# Editing a minibinder against a Hymenobacter transposase domain

The target is the transposase IS110-like N-terminal domain-containing protein from an unclassified Hymenobacter.

Target sequence: MRAASPLTPLKYVVGIDIAKDTFVACFGHIDTSQHLSFGKETTFANTLAGFTALLVWTAKQQVVAAPQWFVVEATGVYYEELAYFLADNAQALSVLLPNKVKHFA

Starting binder sequence: MSEEELIERQAERIERFARKILAGKGKISLKDYIALVAYMPLNAVLLSVEPGKDSTTVTFRILDKTFTVEISKEEVAQ

Predicted structure:
């Protein structure tokens, strides 16, 4: 009996921690029971070749067609080329700037 | 129940989950960001997460309505 195996992913989410020369991508999905599962983590070069490999890598992990979102934890300006690449490839992206210094006026 | 009331209840659920992920955290992990995006219902979009000195501001949109919630970095540490 495989009752738990038919739980269908509702959304894929790819988290990215970007640095100067590389980035780490973590693949995740949430299913119809609202259960969040984290999958593989892989390091890619922060280059066009690495961005292309990222898209291939995410496509191989999708079991069924479902919406996919990227979320980038940005450090400095190193996320910018990836962000342009994802936009050029019609990928949904949220750019998050954690621990950024705020001005108090 | 009106569409606006249903959207408001959905926003309250998002706020509760965002608090569970973010409240009391000094540093937000990559898996925390994945969770924030994953738990957004399909008709909602995470627009920004803006860390501040004392709180983190999360902005999201459900259909055509935008919501902003402020999550204290100190509310669990107290």
């Amino acid at each position: 009996m495989r009752a738990a195996s038919p739980l269908t992913p509702l959304k894929y989410v790819v988290g990215i921690d970007i640095a100067k020369d590389t980035f780490v991508a973590c693949f995740g999905h949430i299913d119809t029971s609202q259960h969040l599962s984290f999958g593989k983590e892989t390091t890619f070069a922060n280059t066009l070749a690495g961005f292309t490999a990222l898209l291939v890598w995410t496509a191989k992990q999708q079991v069924v067609a479902a919406p996919q979102w990227f979320v980038v934890e940005a450090t400095g300006v190193y996320y910018e080329e990836l962000a342009y690449f994802l936009a050029d490839n019609a990928q949904a992206l949220s750019v998050l700037l954690p621990n950024k210094v705020k001005h108090f006026a | 129940m009106s569409e606006e009331e249903l959207i408001e209840r959905q926003a309250e659920r998002i706020e509760r989950f965002a608090r569970k992920i973010l409240a009391g955290k000094g540093k937000i992990s990559l898996k925390d960001y994945i969770a924030l995006v994953a738990y957004m219902p399909l008709n909602a979009v995470l627009l920004s997460v803006e860390p501040g000195k004392d709180s983190t501001t999360v902005t999201f949109r459900i259909l055509d309505k935008t919501f902003t919630v402020e999550i204290s970095k100190e509310e669990v540490a107290q």

Every structure and outcome here is a computed prediction, not a measurement.

## Trial 1

Would the Val49→Ser variant be expected to bind better or worse than the starting design, our first incumbent?

Prediction: Neither; about the same. Val49, on the binder's first strand, rests against target Leu96, while serine only grazes Leu96 and Leu97. This hydrophobic contact seems dispensable, and the incumbent stays.

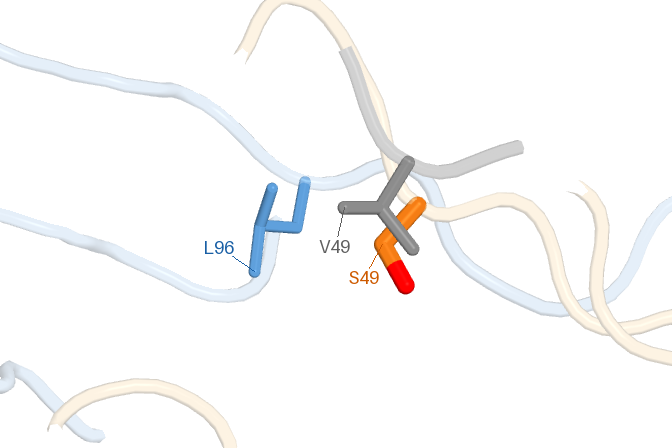
Val49→Ser beside target Leu96, with the old side chain gray, the new one orange and target residues blue. Dashes in these pictures mark polar contacts in a single prediction; only those that persist from model to model count as bonds in the text.

## Trial 2

Which is the Val37→Pro variant predicted to be: a stronger binder than the incumbent, or a weaker one?

Prediction: A far weaker one. Val37, in the binder's second helix, nestles against target Val13, Trp69 and Val71, and its backbone hydrogen-bonds to target Lys11. The variant cannot be placed reliably on the target. Proline lacks an amide hydrogen and probably distorts this helical turn. The edit is dropped.

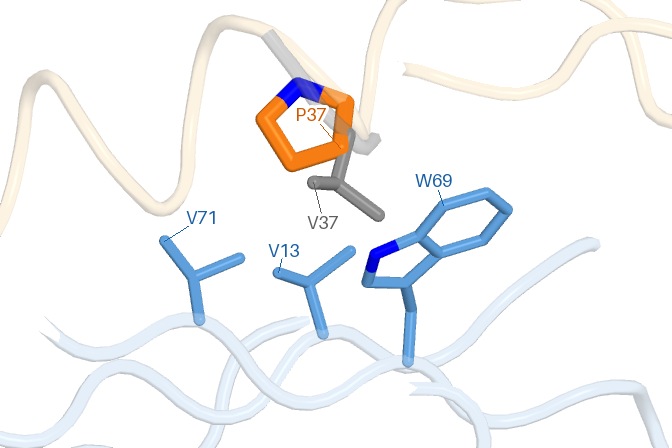
Val37→Pro with target Val13, Trp69 and Val71.

## Trial 3

Suppose Tyr39→Trp were introduced. What would happen to predicted binding?

Prediction: Probably little change. Tyr39, ending the second helix, lies against target Ile30 and Leu36 and hydrogen-bonds to the backbone of target Gln34. Tryptophan keeps only the Ile30 contact, suggesting that tyrosine's hydrogen bond is not essential. The incumbent stays.

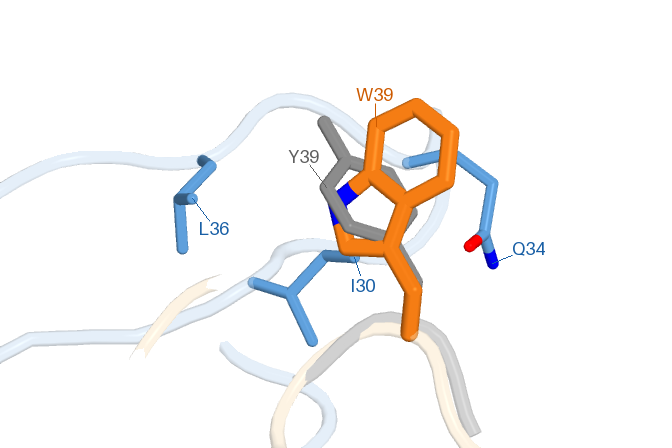
Tyr39→Trp with target Ile30, Gln34 and Leu36.

## Trial 4

Should the Glu8→Tyr variant bind less or more avidly than the incumbent in the model?

Prediction: More avidly. Neither residue at this first-helix position touches the target consistently, so the contacts do not explain the gain. The variant becomes the incumbent.

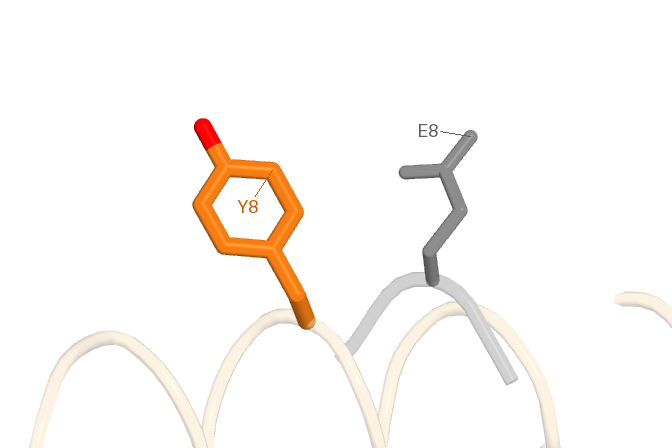
Glu8→Tyr, with no target residue near enough to draw.

## Trial 5

Do Ser29→Asp, Tyr33→Ile and Tyr39→Ile together improve predicted recognition of the target?

Prediction: Yes, recognition improves. In the second helix, Ile33 keeps tyrosine's contacts with target Val71 and Leu96 but loses Glu73. Ile39 merely brushes target Ile30, giving up Leu36 and the hydrogen bond. Binder Ala35 gains target Leu36, while binder Val45 loses target Trp69.

Loop position 29 stays off the target, though aspartate may stabilize the start of the helix. A compact aliphatic residue at 33 may also suit its nonpolar neighbors. The edits share the credit, and all three enter the incumbent.

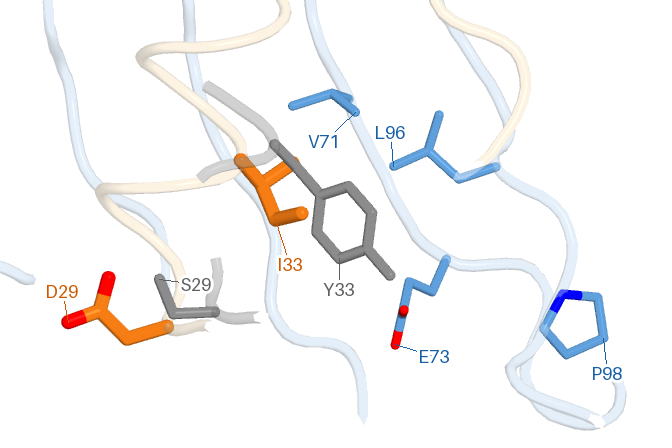
Tyr33→Ile and Ser29→Asp with target Val71, Glu73, Leu96 and Pro98.

## Trial 6

Are Val45→Ala, Leu46→Lys and Gln78→Lys predicted to strengthen or weaken binding?

Prediction: To weaken it greatly. The binder's first strand loses both Val45's light touch on target Ser94 and Leu46's contact with target Leu96. Terminal position 78 stays clear of the target. Replacing a leucine pairing with a charge is a plausible cause, though it is not isolated. The edits are discarded.

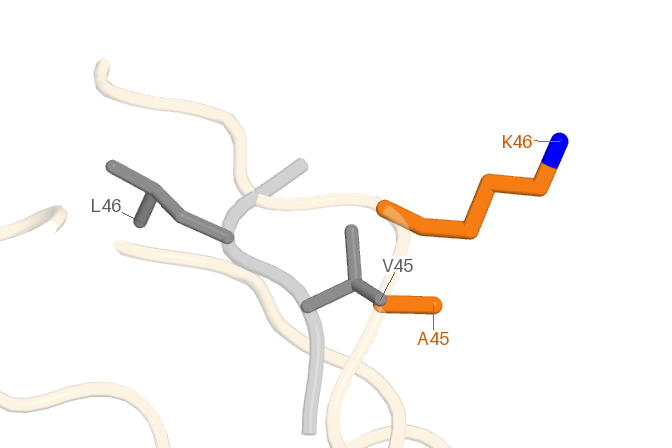
Leu46→Lys and Val45→Ala, with the old binder overlaid on the new pose and no target residue near enough to draw.

## Trial 7

With Lys31→Met, Ala38→Gln and Ser48→Ile, would predicted binding be better or worse than the incumbent's?

Prediction: Worse. Lys31, in the second helix, lies against target Cys26 and Phe38; methionine only skims target Leu36. Positions 38 and 48 still meet target Ile30 and Leu97, respectively, but the binder shifts. Its Leu30 leaves target Gly15, Ile16 and Cys26 for Val71, and its Ile28 gains target Leu96 and a backbone hydrogen bond to Asn99. These gains apparently cannot make up for unseating the helix. The incumbent stays.

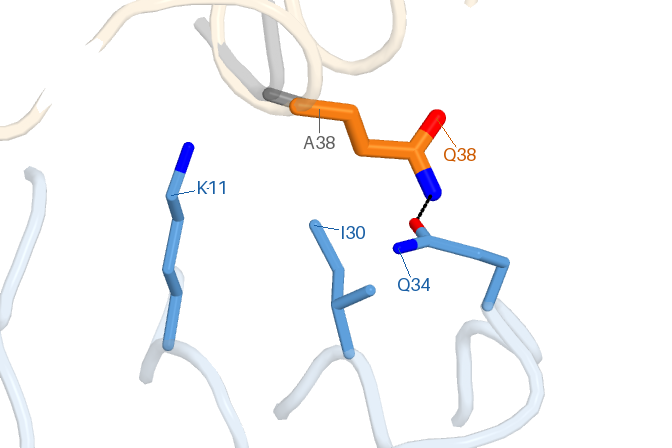
Ala38→Gln with target Lys11, Ile30 and Gln34, the old binder overlaid on the new pose.

## Trial 8

Is the Glu15→Thr variant expected to be a stronger binder than the incumbent, or a weaker one?

Prediction: Neither; it is about equivalent. This first-helix position makes no lasting target contact with either residue, so its charge seems to matter little. The edit is not kept.

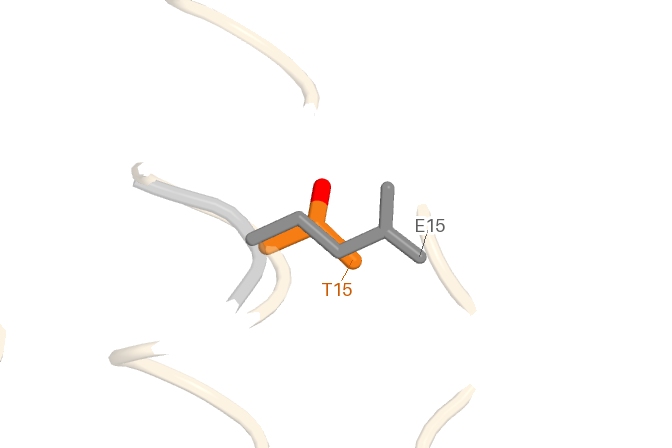
Glu15→Thr, with no target residue within drawing range.

## Trial 9

Suppose Val45→Gln, Pro51→Gln and Gln78→Phe were introduced. How would modelled binding respond?

Prediction: Probably with little change. Gln45 brushes target Ser94 as valine does, and position 78 remains uninvolved. At the far end of the first strand, Pro51's contact with target Asn99 becomes marginal with glutamine. Both strand positions appear to accept a polar side chain. The incumbent stands.

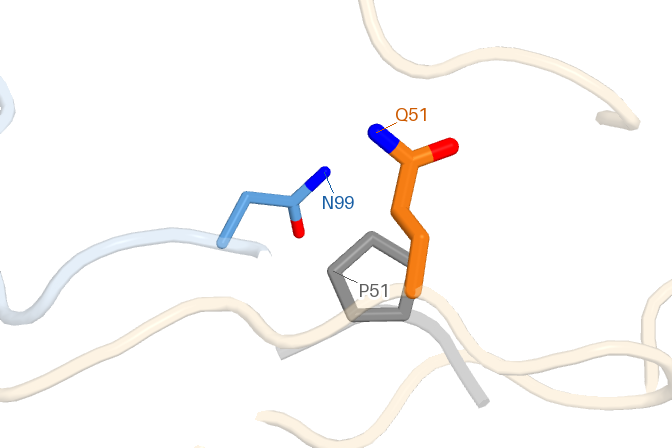
Pro51→Gln beside target Asn99.

## Trial 10

With Leu30→Arg, Met40→Tyr and Val45→Ser, is the binder expected to hold the target less or more avidly?

Prediction: Far less avidly. No dependable binding arrangement emerges. In the incumbent, second-helix Leu30 covers target Gly15, Ile16 and Cys26, loop residue Met40 hydrogen-bonds through its backbone to target Lys11, and Val45 grazes target Ser94. A long, charged arginine probably fits Leu30's nonpolar site poorly, although the other edits may contribute. None is kept.

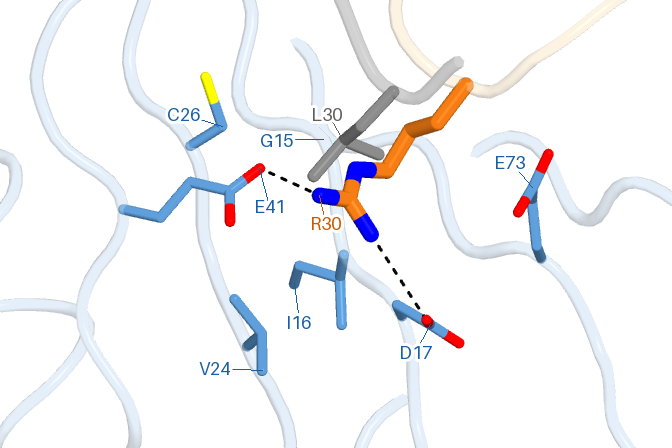
Leu30→Arg with target Gly15, Ile16, Asp17, Val24, Cys26, Glu41 and Glu73.

## Trial 11

Do Leu30→Glu, Ile34→Leu and Val37→Ile improve computed recognition?

Prediction: No, recognition worsens sharply. The model cannot settle on a placement. All three positions line the second helix's binding face, with Ile34 against target Val13, Gly15, Cys26 and Phe38. Burying a charge at 30 is likely costly, and the new shapes at 34 and 37 may add strain. The incumbent stays.

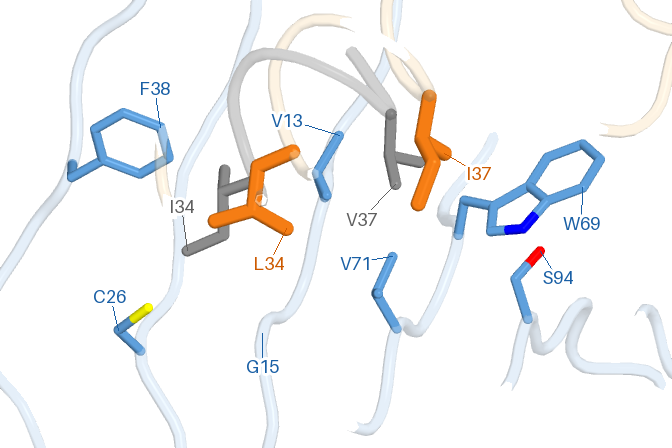
Ile34→Leu and Val37→Ile with target Val13, Gly15, Cys26, Phe38, Trp69, Val71 and Ser94.

## Trial 12

Is Pro51→Lys predicted to strengthen or weaken binding?

Prediction: Neither; it stays about the same. Proline sits against target Asn99, whereas lysine only glances off Asn99 and Lys100. As with glutamine, loosening this peripheral contact seems to cost little. The edit is set aside.

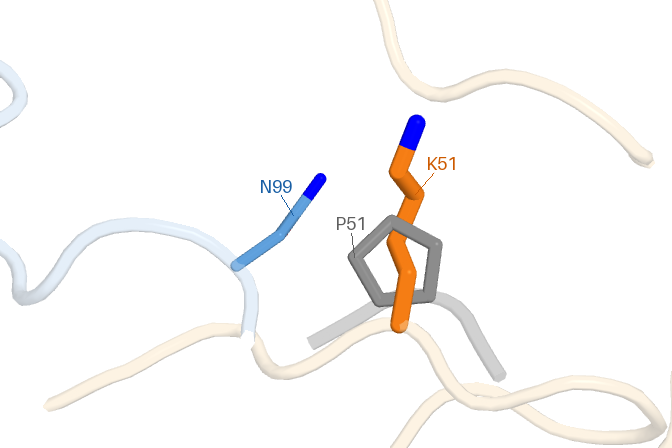
Pro51→Lys beside target Asn99.

## Trial 13

Would Ala35→Leu, Met40→Gln and Leu47→Tyr make modelled binding better or worse?

Prediction: Far worse. The variant has no trustworthy placement. In the incumbent, Ala35 touches target Leu36, Met40's backbone bonds to target Lys11, and first-strand Leu47 forms a backbone-to-backbone hydrogen bond with target Leu97. Extra bulk at 35 or 47 might disturb the fit, but the causes cannot be separated. The edits are dropped.

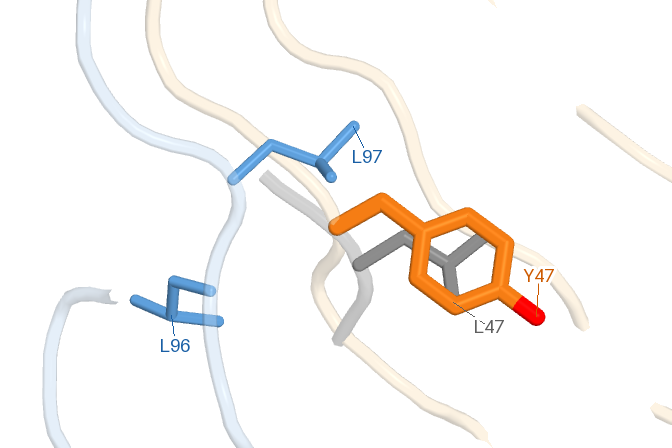
Leu47→Tyr with target Leu96 and Leu97, the variant overlaid on the earlier design's pose.

## Trial 14

Do Phe17→Ser, Leu46→Ile and Pro51→Ile give a stronger predicted binder, or a weaker one?

Prediction: A weaker one. First-helix Phe17 leans on target Gln34, a contact serine loses. Ile46 only skims target Ser94 and Leu96, and Ile51 only skims target Pro98 and Asn99. Binder Val49 gains target Leu96, but binder Ala35 loses target Leu36. Since position 51 tolerates other edits, the thinner contacts at 17 and 46 are likelier causes. The incumbent remains.

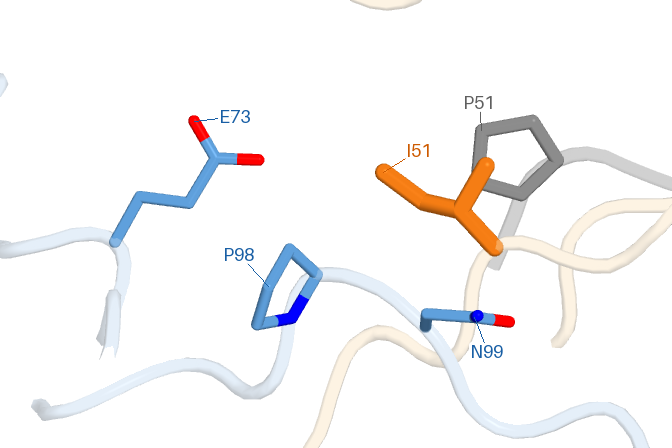
Pro51→Ile with target Glu73, Pro98 and Asn99.

## Trial 15

Suppose Phe17→His, Val37→Leu and Glu50→Gln were introduced. What would become of predicted binding?

Prediction: It would probably weaken greatly. His17 loses target Gln34. Yet Leu37 preserves valine's contacts with target Lys11, Val13 and Val71, and first-strand Gln50 turns a faint touch on target Pro98 into a hydrogen bond to its backbone. The contacts hardly explain so large a drop; losing Phe17 or crowding position 37 may contribute. Nothing carries forward.

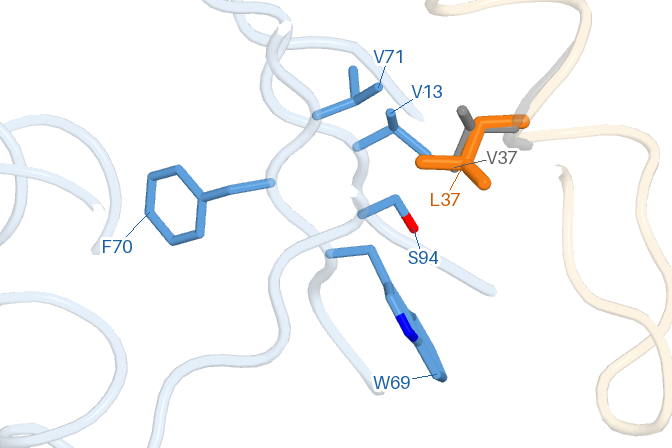
Val37→Leu with target Val13, Trp69, Phe70, Val71 and Ser94.

## Trial 16

Is a variant with Ala38→Gly, Ile39→Ala and Leu42→Ile expected to bind less or more avidly?

Prediction: Far less avidly. Gly38 trades alanine's contact with target Ile30 for a backbone hydrogen bond to target Lys11, while binder Val37 loses its own. Ala39 grazes target Gln34 instead of Ile30, and loop residue Ile42 loses leucine's slight touch on target Trp69. Binder Ala35 and Pro51 also part from target Leu36 and Asn99, respectively. Trimming side chains and adding flexible glycine may loosen the helix end. The incumbent holds.

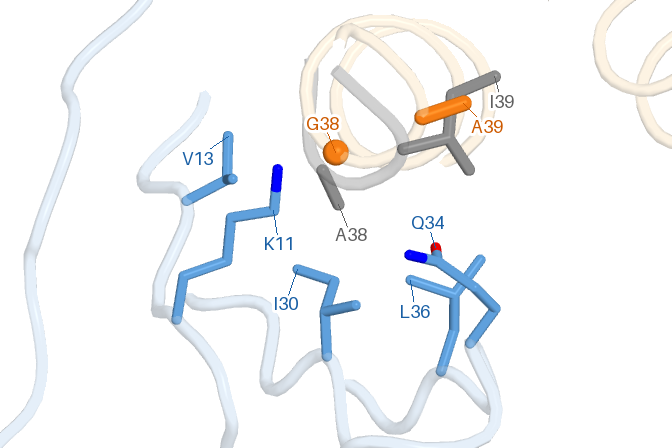
Ala38→Gly and Ile39→Ala with target Lys11, Val13, Ile30, Gln34 and Leu36.

## Trial 17

Do Lys31→Arg, Ala38→Glu and Ile39→Val improve recognition in the model?

Prediction: No, it becomes much worse. Arg31 keeps target Phe38 but loses Cys26, Val39 leaves the target, and binder Ala35 loses target Leu36. Glu38 reaches target Val13 and Leu36 as well as Ile30. All three are hydrophobic, so the broader contact may amount to burying a charge unfavorably. The edits are discarded.

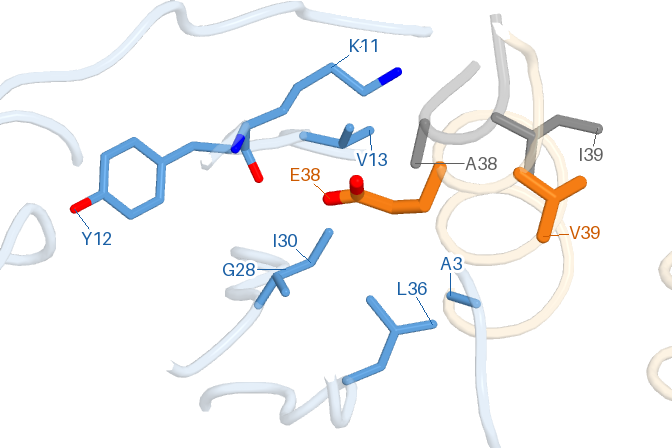
Ala38→Glu and Ile39→Val with target Ala3, Lys11, Tyr12, Val13, Gly28, Ile30 and Leu36.

## Trial 18

Are Ile34→Asn, Ala35→Gly and Ala38→Val predicted to strengthen or weaken binding?

Prediction: To weaken it greatly. The model finds no convincing complex. The original residues meet a nonpolar target surface including Val13, Cys26, Ile30, Leu36 and Phe38. Polar asparagine probably suits it poorly, and all three replacements tend to favor a helix less. The incumbent stays.

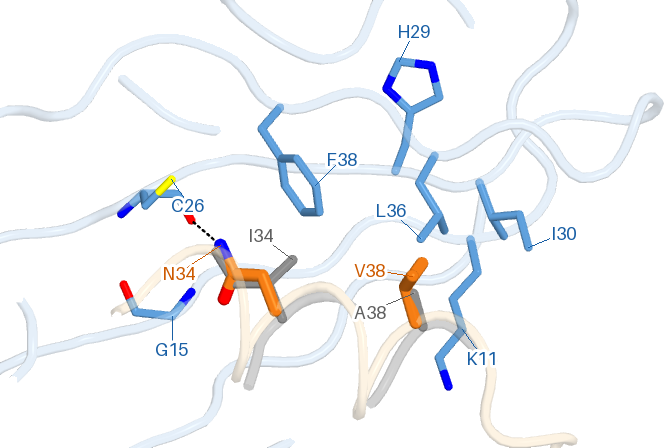
Ile34→Asn and Ala38→Val with target Lys11, Gly15, Cys26, His29, Ile30, Leu36 and Phe38.

## Trial 19

Would a variant with Ile34→Val, Met40→Leu and Leu47→Val be expected to bind better or worse than the incumbent?

Prediction: Better. Val34 gives up target Gly15 but retains Val13, Cys26 and Phe38. Leu40 preserves the backbone hydrogen bond to target Lys11. Val47, a good strand former, keeps its backbone bond to target Leu97 and now also nestles against it.

Elsewhere, binder Arg13 hydrogen-bonds to target Gln34, binder Phe17 reaches target Ile30, and binder Leu30 reaches target Val24, while binder Pro51 loses target Asn99. The smaller side chains may let the binder settle more snugly, though no single edit can be credited. All three are kept.

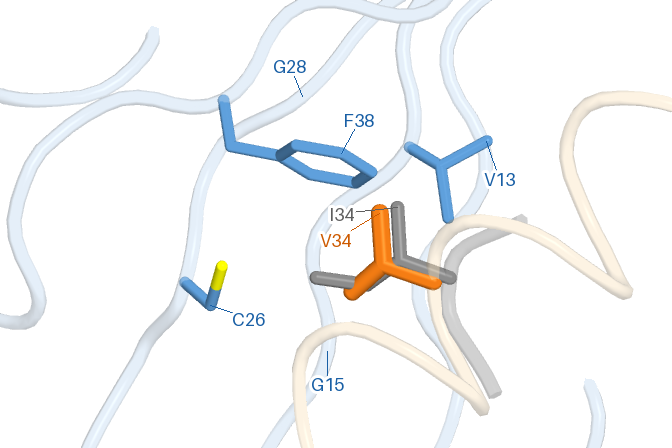
Ile34→Val with target Val13, Gly15, Cys26, Gly28 and Phe38.

## The final design

The best design overall is that of trial 19: MSEEELIYRQAERIERFARKILAGKGKIDLKDIVALVAILPLNAVLVSVEPGKDSTTVTFRILDKTFTVEISKEEVAQ

It carries Glu8→Tyr, Ser29→Asp, Tyr33→Ile, Ile34→Val, Tyr39→Ile, Met40→Leu and Leu47→Val. It is predicted to bind far better than the starting design, and its interface is modelled with confidence.

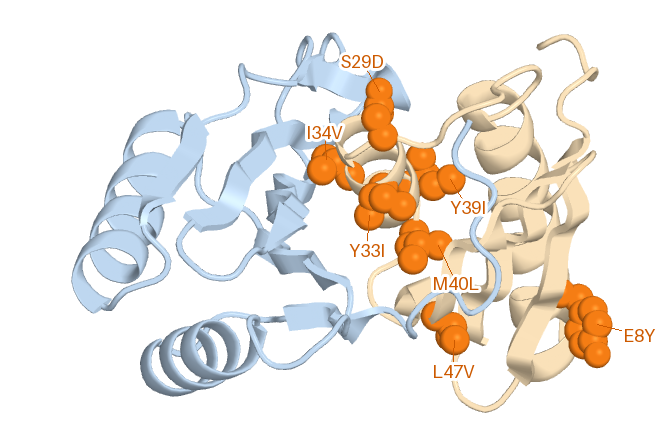
The final complex, with the target pale blue, the binder pale orange and side chains changed from the start as orange spheres.

## What this target wants

The predictions favor a helix with a compact aliphatic face laid across the target's strands. Binder Leu30 covers target Gly15, Ile16, Asp17, Val24 and Cys26, while binder Ile33, Val34 and Val37 together cover target Val13, Cys26, Phe38, Val71 and Leu96. Alongside them, the favored binder residues are Lys31 and small Ala35 against target Phe38, and Ala38 against target Ile30.

Backbone hydrogen bonds run from binder positions 37 and 40 to target Lys11, and from 47 to target Leu97. The predictions favor hydrophobic residues around these, notably binder Leu40, Val47 and Leu46, the last resting on target Leu96. They also favor keeping binder Phe17 against target Ile30 and Gln34. Binder positions 15, 39, 45, 49, 51 and 78 each tolerate at least one substitution.

The clearest thing to avoid is proline at binder position 37. The predictions also disfavor charge at 30, 38 or 46, a polar residue at 34, glycine at 35 or 38, and added bulk at 35, 37, 38 or 47, though each of these appears only alongside other edits.